# Side-chain replacements in an antibody against a Chloroflexota helix-turn-helix protein

The surface covered by the antibody consisted of a short loop, the helices on either side of it, and part of a more distant helix. It belonged to a helix-turn-helix type 11 domain-containing protein from Chloroflexota. All structures, and all judgements of whether binding rose, fell or held steady, came from calculation rather than experiment.

Target sequence: MSRTPQYEKLLAELNAGELPTIVRKILDALLQAPKGLTRKGLIRIVIGEEPDNNLSNDTRDRKIRKGIEYLRNLGFPIVSTSGKAGYKLDTDPKNIEDMIREWESRIVHLQQRVDAARHYHDLFIRIFHAKRNDG

Starting antibody Fv: VH: EVQLLESGPELVRLGASVKVSCKASGYTFTNYRMYWVKQSHGKSLEWIGYIDMGNGKTSYNQKFKGKATLTVDKSSSTAFMHLNSLTSEDSAVYYCARHDRGLTKPPAGAYWGQGTSVTVSS VL: DIVMTQAAPSVPVTPGESVSISCRSSKSLENSFGENALYWFLQRPGQSPQLLIYRASTRFSGVPDRFSGSGSGTAFTLRISKVEAEDVGVYYCMQNLQLPPTFGGGTKLDVK

In silico complex, binder last:
Amino acid sequence: MSRTPQYEKLLAELNAGELPTIVRKILDALLQAPKGLTRKGLIRIVIGEEPDNNLSNDTRDRKIRKGIEYLRNLGFPIVSTSGKAGYKLDTDPKNIEDMIREWESRIVHLQQRVDAARHYHDLFIRIFHAKRNDG
Amino acid sequence: EVQLLESGPELVRLGASVKVSCKASGYTFTNYRMYWVKQSHGKSLEWIGYIDMGNGKTSYNQKFKGKATLTVDKSSSTAFMHLNSLTSEDSAVYYCARHDRGLTKPPAGAYWGQGTSVTVSS
Amino acid sequence: DIVMTQAAPSVPVTPGESVSISCRSSKSLENSFGENALYWFLQRPGQSPQLLIYRASTRFSGVPDRFSGSGSGTAFTLRISKVEAEDVGVYYCMQNLQLPPTFGGGTKLDVK
């Protein structure tokens, strides 16, 4: 699967480490509601507006779902509730530890790829400079 | 009540090394990143990198990779920046600054140390 | 890297006047949620930087309401109404949309 420009932008924002306001509000809301929140409940709490009866094409619901995906990409263990009507944080300490380990492994792999790319970049420059100077 | 206290001014020789400290107080420092920022005289600010005060992980501006090394001592709530192989271009004021990862209201740059002047002499 | 440009290196001002300081970025600073990752700092003479504005327009706690931020995308403005003598210093914009965070060159507010 190829990465999209939107995914590349999201990765850059995650690396900068500042949570968008809506993402922080979603996280806070889920932390305060251990049994989870419905999608309509998240719209009320996070956005402060009454949701429509039908969430199809609701831009506020789309923003909530985008924020959930952002949190999942950070490694937060957010699961869908029964019937996919909402979300909750899985607060089982073992599952949290497993997600931390998985995230740490992904960071290690990404850093290894960056280091390898920089190594070859540096080596490539030295080889071409040495050949040019030699002759 | 949040306070970042940096070590005092340093006069160091060309080619030597220096270690700047930043002691944190008034907050749970393991929940934050510590940014380090360089300001050469009469010039703008340059971000050096950060260290996660809880797990010790770092990220560096490519410009400073190999020049700066960031560490943390959890027992003293102190972040350190080590600069090696000093040149005259390393003469600057160095700041530490707390970076909030978005779980509180203040974002990056709400709290700064007082700055550490590093002067490299020949 | 995202280049941050403050075109005016200094602006002379008389106390009581209003002033605007401009900042431009080489790329849009809008994050995936429409927020602009743009900061304003004041560095008074001999002091460390202090945060004034974050997310382009949100005042940091304790900052007087004569400071306001506006703009989006690639163009931003810090407005200071009724400038006071204590407002002297250099004003920097900064982006934190992506690493490395980058600063503008600064605009000195020279209060007469």

Residues are numbered sequentially along each chain, not by an antibody convention. At the start, light-chain Phe33 lay among the target's Pro20, Ile22, Val23, Lys66, Gly67 and Tyr70, while both antibody chains met the target loop from Asn15 to Pro20. Each variant was built on and compared with the best design so far, called the reference.

## Light-chain Phe33 to Tyr and Tyr39 to His

This variant was predicted to bind worse. In the reference, Phe33 occupied a largely nonpolar site, and Tyr39 lay against the target's Glu18 and hydrogen-bonded to it. The variant could not be placed reliably. An added hydroxyl might have crowded the first site, or the shorter histidine might have fallen short of Glu18.

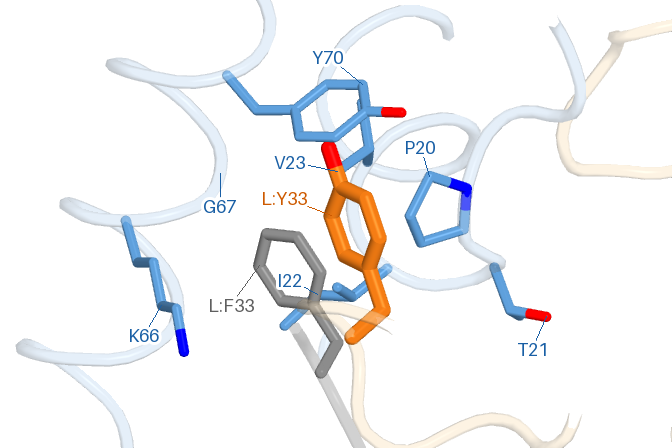
Light-chain Phe33 to Tyr, laid onto the reference pose near target Pro20, Val23 and Tyr70, with the old side chain gray, the new one orange and target residues blue. Throughout, dashed lines are the polar contacts of just the one model drawn; the text counts only contacts that most of the models share.

## Heavy-chain Pro106 to Gly and light-chain Gln98 to Val

The calculation favored this pair, which became the reference. Neither residue at heavy-chain 106 made steady target contact, and light-chain Val98, like the glutamine, only grazed the target's Ala12 and Ala16. Light-chain Asn96 even lost its hydrogen bond to target Glu18. The contacts did not explain the gain, although glycine may have let the third heavy-chain loop (CDR-H3) settle differently.

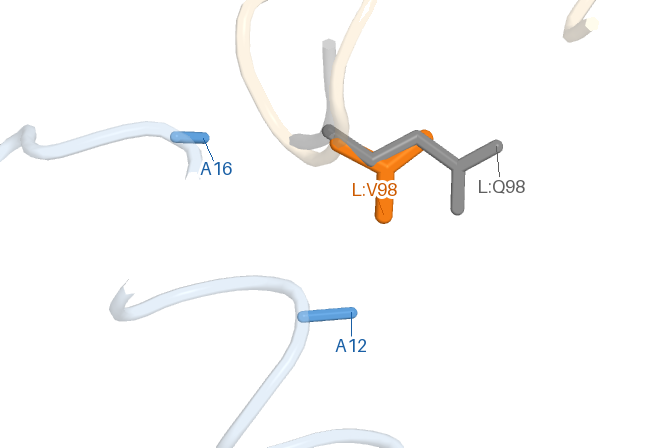
Light-chain Gln98 to Val beside target Ala12 and Ala16.

## Heavy-chain Leu103 to Phe and light-chain Val98 to Gln

Computed binding went down. Phenylalanine rested against the target's Phe76 as leucine had, and the restored glutamine remained at the fringe of target Ala12 and Ala16. These similar contacts left the decline unexplained, and either replacement could have caused it.

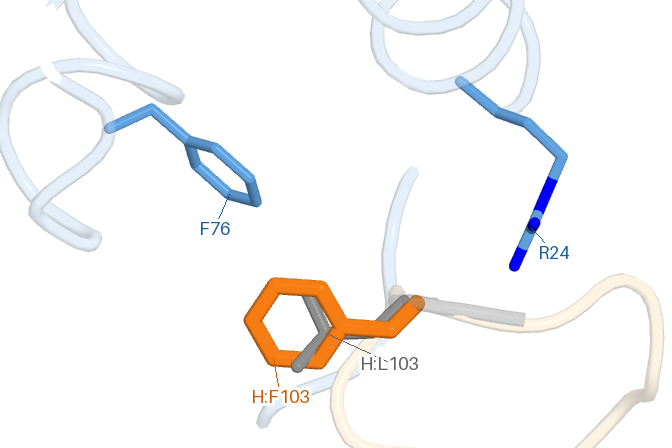
Heavy-chain Leu103 to Phe near target Arg24 and Phe76.

## Heavy-chain Leu103 to Val and Thr104 to Arg

The calculation disfavored these replacements. Leu103 had reached the target's Phe76, and Thr104 had brushed its Arg24. No dependable pose emerged, but valine may have been too short, and arginine may have brought like charges together.

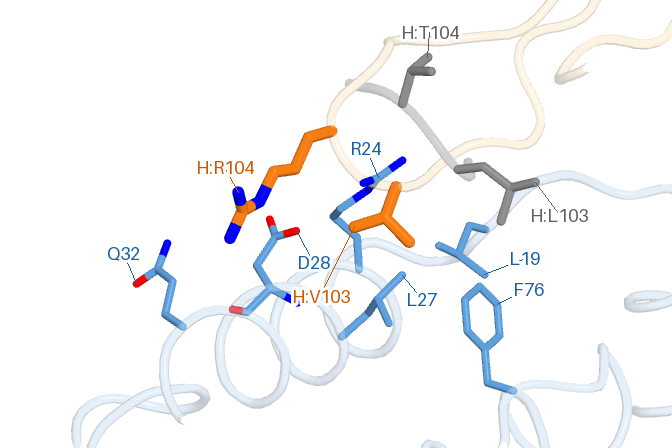
Heavy-chain Leu103 to Val and Thr104 to Arg, laid onto the reference pose near target Arg24, Leu27 and Phe76.

## Light-chain Phe33 to Ser and Leu97 to Phe

This variant was predicted to bind far worse. Phe33 had filled its broad site, by now including the target's Leu10, while Leu97 lay against target Glu13. The variant's placement was uncertain. Serine would presumably have left the nonpolar site largely empty, though added bulk beside Glu13 may also have mattered.

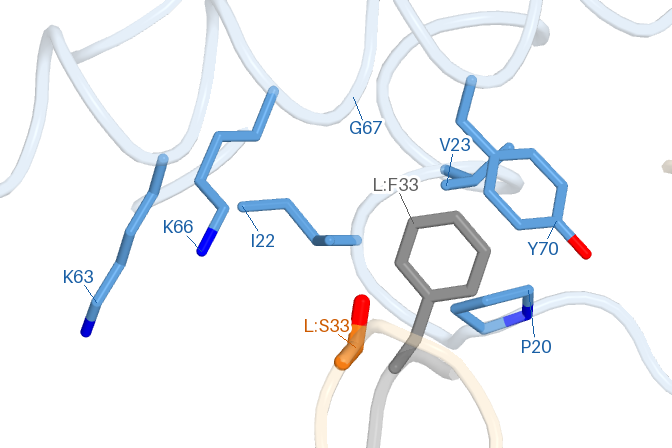
Light-chain Phe33 to Ser among target Pro20, Ile22, Val23, Lys66 and Tyr70.

## Heavy-chain Ala110 to Phe and light-chain Asn36 to Tyr

Computed binding rose sharply, and both replacements were carried forward. Neither original residue had held steady contact with the target. Tyr36 still did not, and Phe110 only skimmed target Glu18.

The larger changes lay elsewhere. In the heavy chain, His99 gained a hydrogen bond to target Glu18, Arg101 formed a backbone-to-backbone hydrogen bond with target Leu19, and Leu103 settled against that leucine. Hydrogen bonds were lost from heavy-chain Arg33 to the target's Ala16 backbone and from light-chain Arg55 to its Thr21. One or both aromatic rings may thus have acted indirectly, by repositioning CDR-H3.

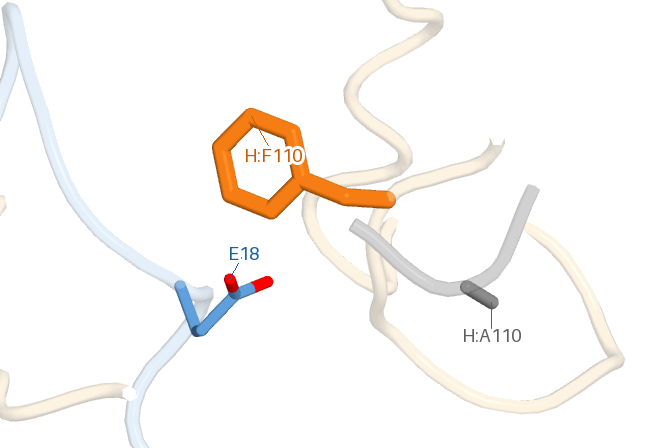
Heavy-chain Ala110 to Phe beside target Glu18.

## Heavy-chain Met53 to Ile, Arg101 to Pro and Thr104 to Leu, with light-chain Asn96 to Leu

This combination was disfavored by the calculation. Arg101 had hydrogen-bonded to the target backbone at Leu14, Ala16, Gly17 and Leu19, and to target Tyr70. Proline, which has no hydrogen-bond donor, merely brushed Gly17 and Leu19. Leu104 lost the backbone hydrogen bond to target Arg24, and light-chain Leu96 kept contact with target Ala16 but lost the backbone pairing with Gly17. Position 53 stayed clear of the target.

Heavy-chain His99 also lost its hold on the target loop. New interactions, including a salt bridge from light-chain Arg55 to target Glu18, apparently did not compensate.

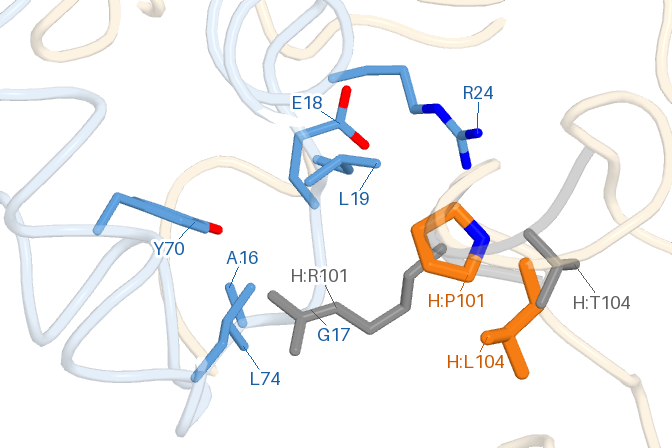
Heavy-chain Arg101 to Pro and Thr104 to Leu near target Gly17, Leu19, Arg24 and Tyr70.

## Heavy-chain Arg101 to Gln and Thr104 to Leu

This pair was predicted to bind worse. Glutamine made only glancing contact with the target's Gly17, Glu18 and Leu19, and Leu104 again lacked the bond to its Arg24. Light-chain Asn96 traded its pairing with target Gly17 for a hydrogen bond to Glu18. Arginine's long reach and guanidinium group probably suited the loop's backbone carbonyls better than a neutral amide did, although Leu104 accompanied both this replacement and the proline.

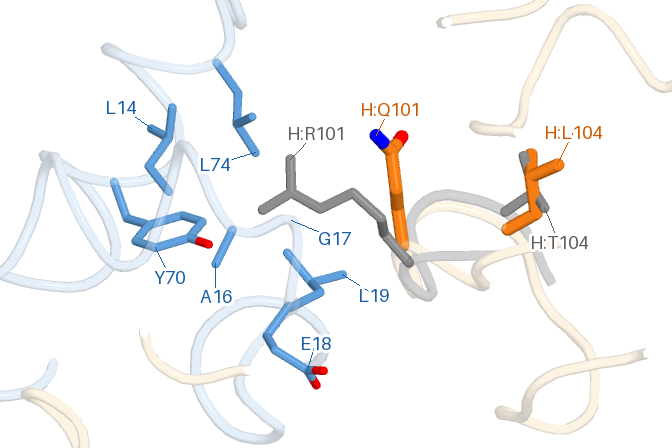
Heavy-chain Arg101 to Gln and Thr104 to Leu, with target Leu14, Ala16 to Leu19, and Tyr70.

## Heavy-chain Phe29 to Ser, Arg33 to Lys, Leu103 to Phe and Ala108 to Ile

The resulting variant was predicted to bind better and became the reference. Phe103 added the target's Leu74 to existing contacts with Leu19 and Phe76, and Ile108 extended from target Glu18 to Arg24. Lys33 stayed against target Asn15 without arginine's hydrogen bond to its backbone, while position 29 remained out of contact. Heavy-chain Arg101 also came to rest against Asn15, although light-chain Phe33 and Glu35 lost contact with target Leu10 and Pro20, respectively.

Fuller nonpolar packing was a plausible cause, but no replacement was isolated. Phe103 had earlier appeared in a disfavored pair, so its value may have depended on its surroundings.

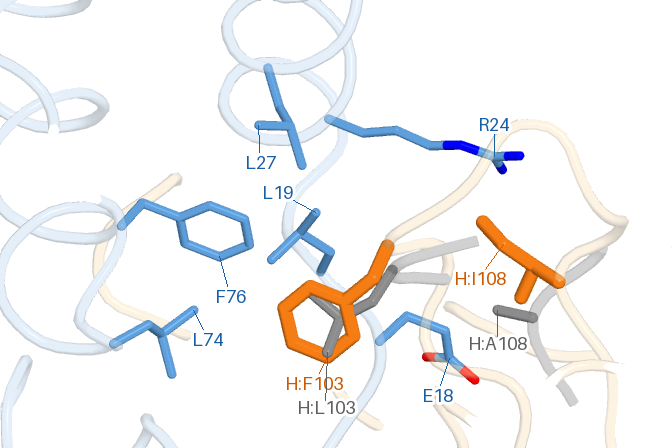
Heavy-chain Leu103 to Phe and Ala108 to Ile against target Glu18, Leu19, Arg24, Leu74 and Phe76.

## Heavy-chain Tyr50 to Thr, Arg101 to Pro, Phe103 to Gln and Gly106 to Ala

Computed binding fell steeply. Tyr50 had only grazed the target's Asn15, but Arg101 had gripped its loop, Phe103 had covered a hydrophobic patch, and the Gly106 backbone had bonded to its Arg24. The variant had no reliable pose. Losing arginine's donors while placing a polar amide on that patch probably weakened neighbouring anchors together.

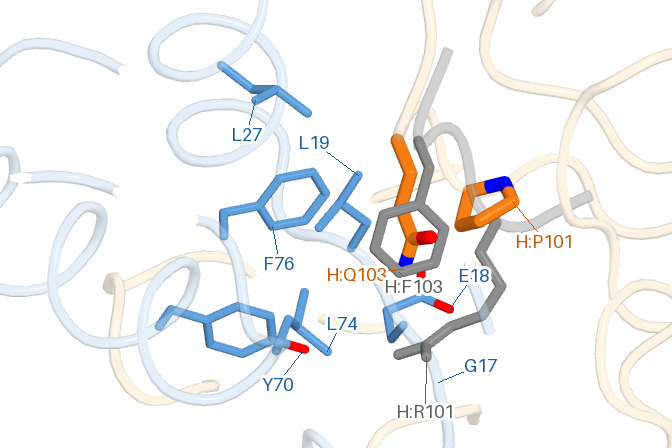
Heavy-chain Arg101 to Pro and Phe103 to Gln near target Gly17, Leu19, Tyr70, Leu74 and Phe76.

## Heavy-chain Arg101 to Asp and light-chain Leu99 to Trp

The calculation strongly disfavored this variant, and its position on the target was unresolved. Aspartate would have offered a negative charge to backbone oxygens that need donors, close to the target's Glu18. Tryptophan may also have been too large where Leu99 had met target Ala16.

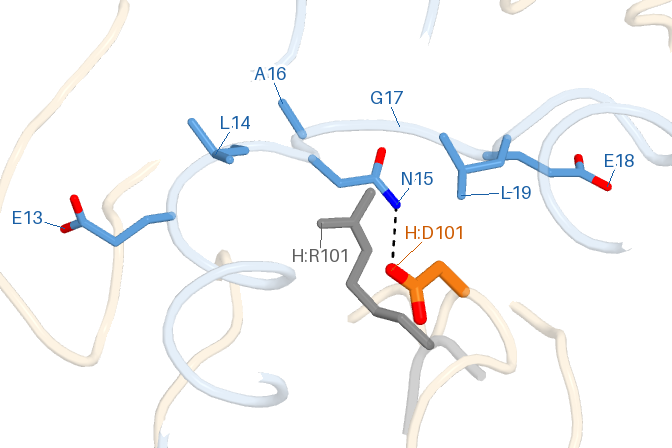
Heavy-chain Arg101 to Asp beside target residues Glu13 to Leu19.

## Light-chain Ser32 to Asn and Tyr39 to Asp

Much worse binding was predicted for this pair. Ser32 had hydrogen-bonded through its backbone to the target's Glu13 and Lys66, and through its hydroxyl to Glu13. No trustworthy pose was obtained. Asparagine may have disturbed that arrangement, while aspartate would have replaced the tyrosine partner of target Glu18 with a repelling charge.

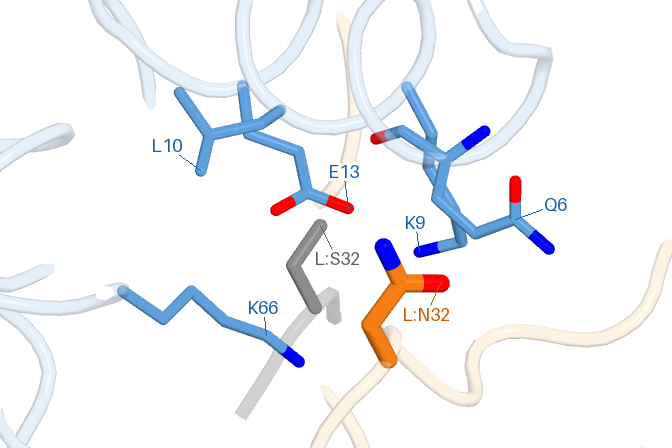
Light-chain Ser32 to Asn, laid onto the reference pose near target Lys9, Glu13 and Lys66.

## Heavy-chain Gly102 to Leu, Phe103 to Tyr and Thr104 to Tyr, with light-chain Tyr39 to Gln

Computed binding dropped markedly, and the complex could not be modelled with confidence. The Gly102 and Thr104 backbones had bonded to the target's Arg24, on either side of Phe103 in its hydrophobic site. Bulkier residues may have distorted this turn, while glutamine may have failed to replace the light-chain tyrosine against target Glu18.

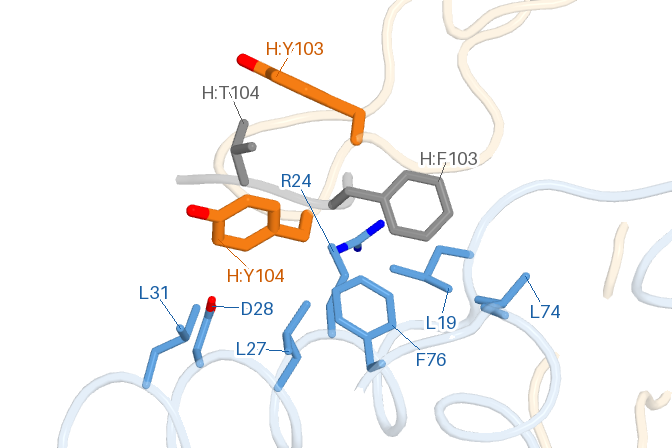
Heavy-chain Phe103 to Tyr and Thr104 to Tyr near target Leu19, Arg24, Leu27, Leu74 and Phe76.

## Heavy-chain Tyr50 to Leu and Gly102 to Pro

These replacements were heavily disfavored by the calculation, which left the pose uncertain. Because Tyr50 had been marginal at the target's Asn15, the likelier cause was proline, whose ring could have prevented the backbone shape that let Gly102 bond to target Arg24.

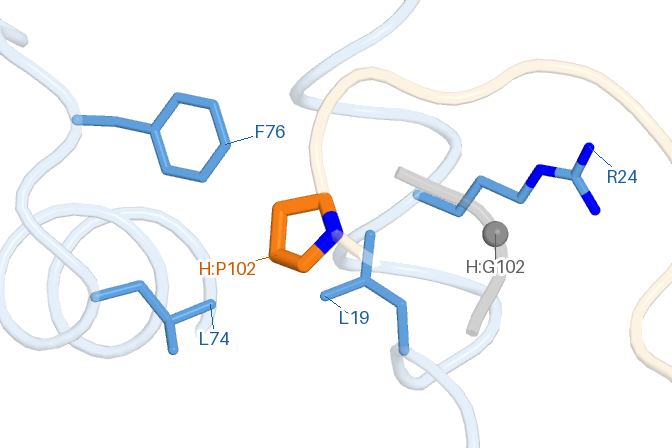
Heavy-chain Gly102 to Pro, laid onto the reference pose near target Leu19, Arg24, Leu74 and Phe76.

## Heavy-chain Gly102 to Pro and light-chain Ser32 to Val

This variant was predicted to bind far worse and could not be positioned securely. Proline may again have disrupted the turn around the target's Arg24, while valine removed the hydroxyl that had bonded to its Glu13. The two effects could not be separated.

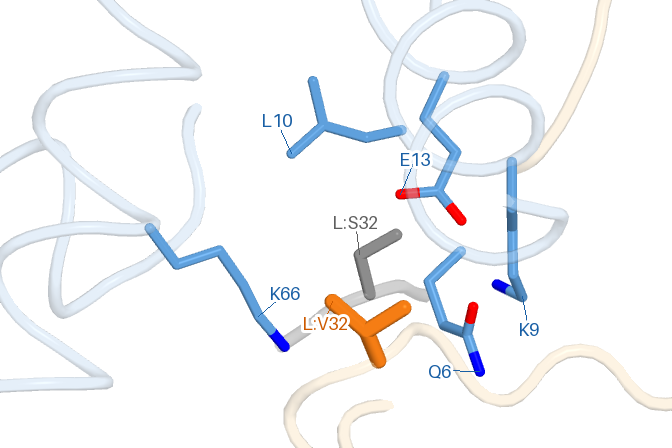
Light-chain Ser32 to Val, laid onto the reference pose near target Lys9, Glu13 and Lys66.

## The final design and the target's preferences

The best design carried heavy-chain Phe29 to Ser, Arg33 to Lys, Leu103 to Phe, Pro106 to Gly, Ala108 to Ile and Ala110 to Phe, with light-chain Asn36 to Tyr and Gln98 to Val. It had a confidently modelled interface and was predicted to bind far better than the starting antibody.

Final sequence: VH: EVQLLESGPELVRLGASVKVSCKASGYTSTNYKMYWVKQSHGKSLEWIGYIDMGNGKTSYNQKFKGKATLTVDKSSSTAFMHLNSLTSEDSAVYYCARHDRGFTKGPIGFYWGQGTSVTVSS VL: DIVMTQAAPSVPVTPGESVSISCRSSKSLENSFGEYALYWFLQRPGQSPQLLIYRASTRFSGVPDRFSGSGSGTAFTLRISKVEAEDVGVYYCMQNLVLPPTFGGGTKLDVK

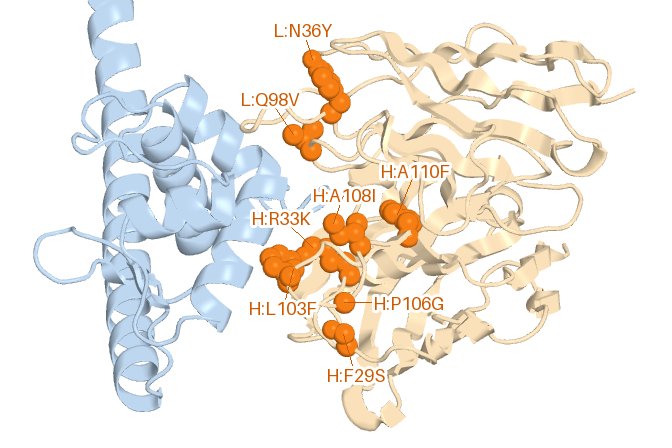
The final complex, with the target pale blue, the antibody pale orange and side chains that differ from the start as orange spheres.

Because replacements always came in groups, the preferences at single positions remained inferences. Along the target loop, the predictions favored hydrogen-bond donors: heavy-chain Arg101 for the backbone, and heavy-chain His99 and light-chain Tyr39 for Glu18. Light-chain Asn96 paired with the backbone of target Gly17, and the small hydroxyl side chain of light-chain Ser32 suited target Glu13.

On the nonpolar surfaces, they favored phenylalanine at light-chain 33, between the target's Pro20 and Tyr70, and a large hydrophobe at heavy-chain 103, against its Leu19, Leu74 and Phe76. Target Arg24 was held by the backbone of heavy-chain Gly102, Thr104 and Gly106, with Ile108 alongside. Aromatic residues at heavy-chain 110 and light-chain 36 were favored as a pair, despite little direct contact.

The predictions disfavored variants that gave up heavy-chain Arg101, brought acidic side chains near target Glu18, made either phenylalanine anchor polar, or put proline or added bulk at heavy-chain 102 and 104.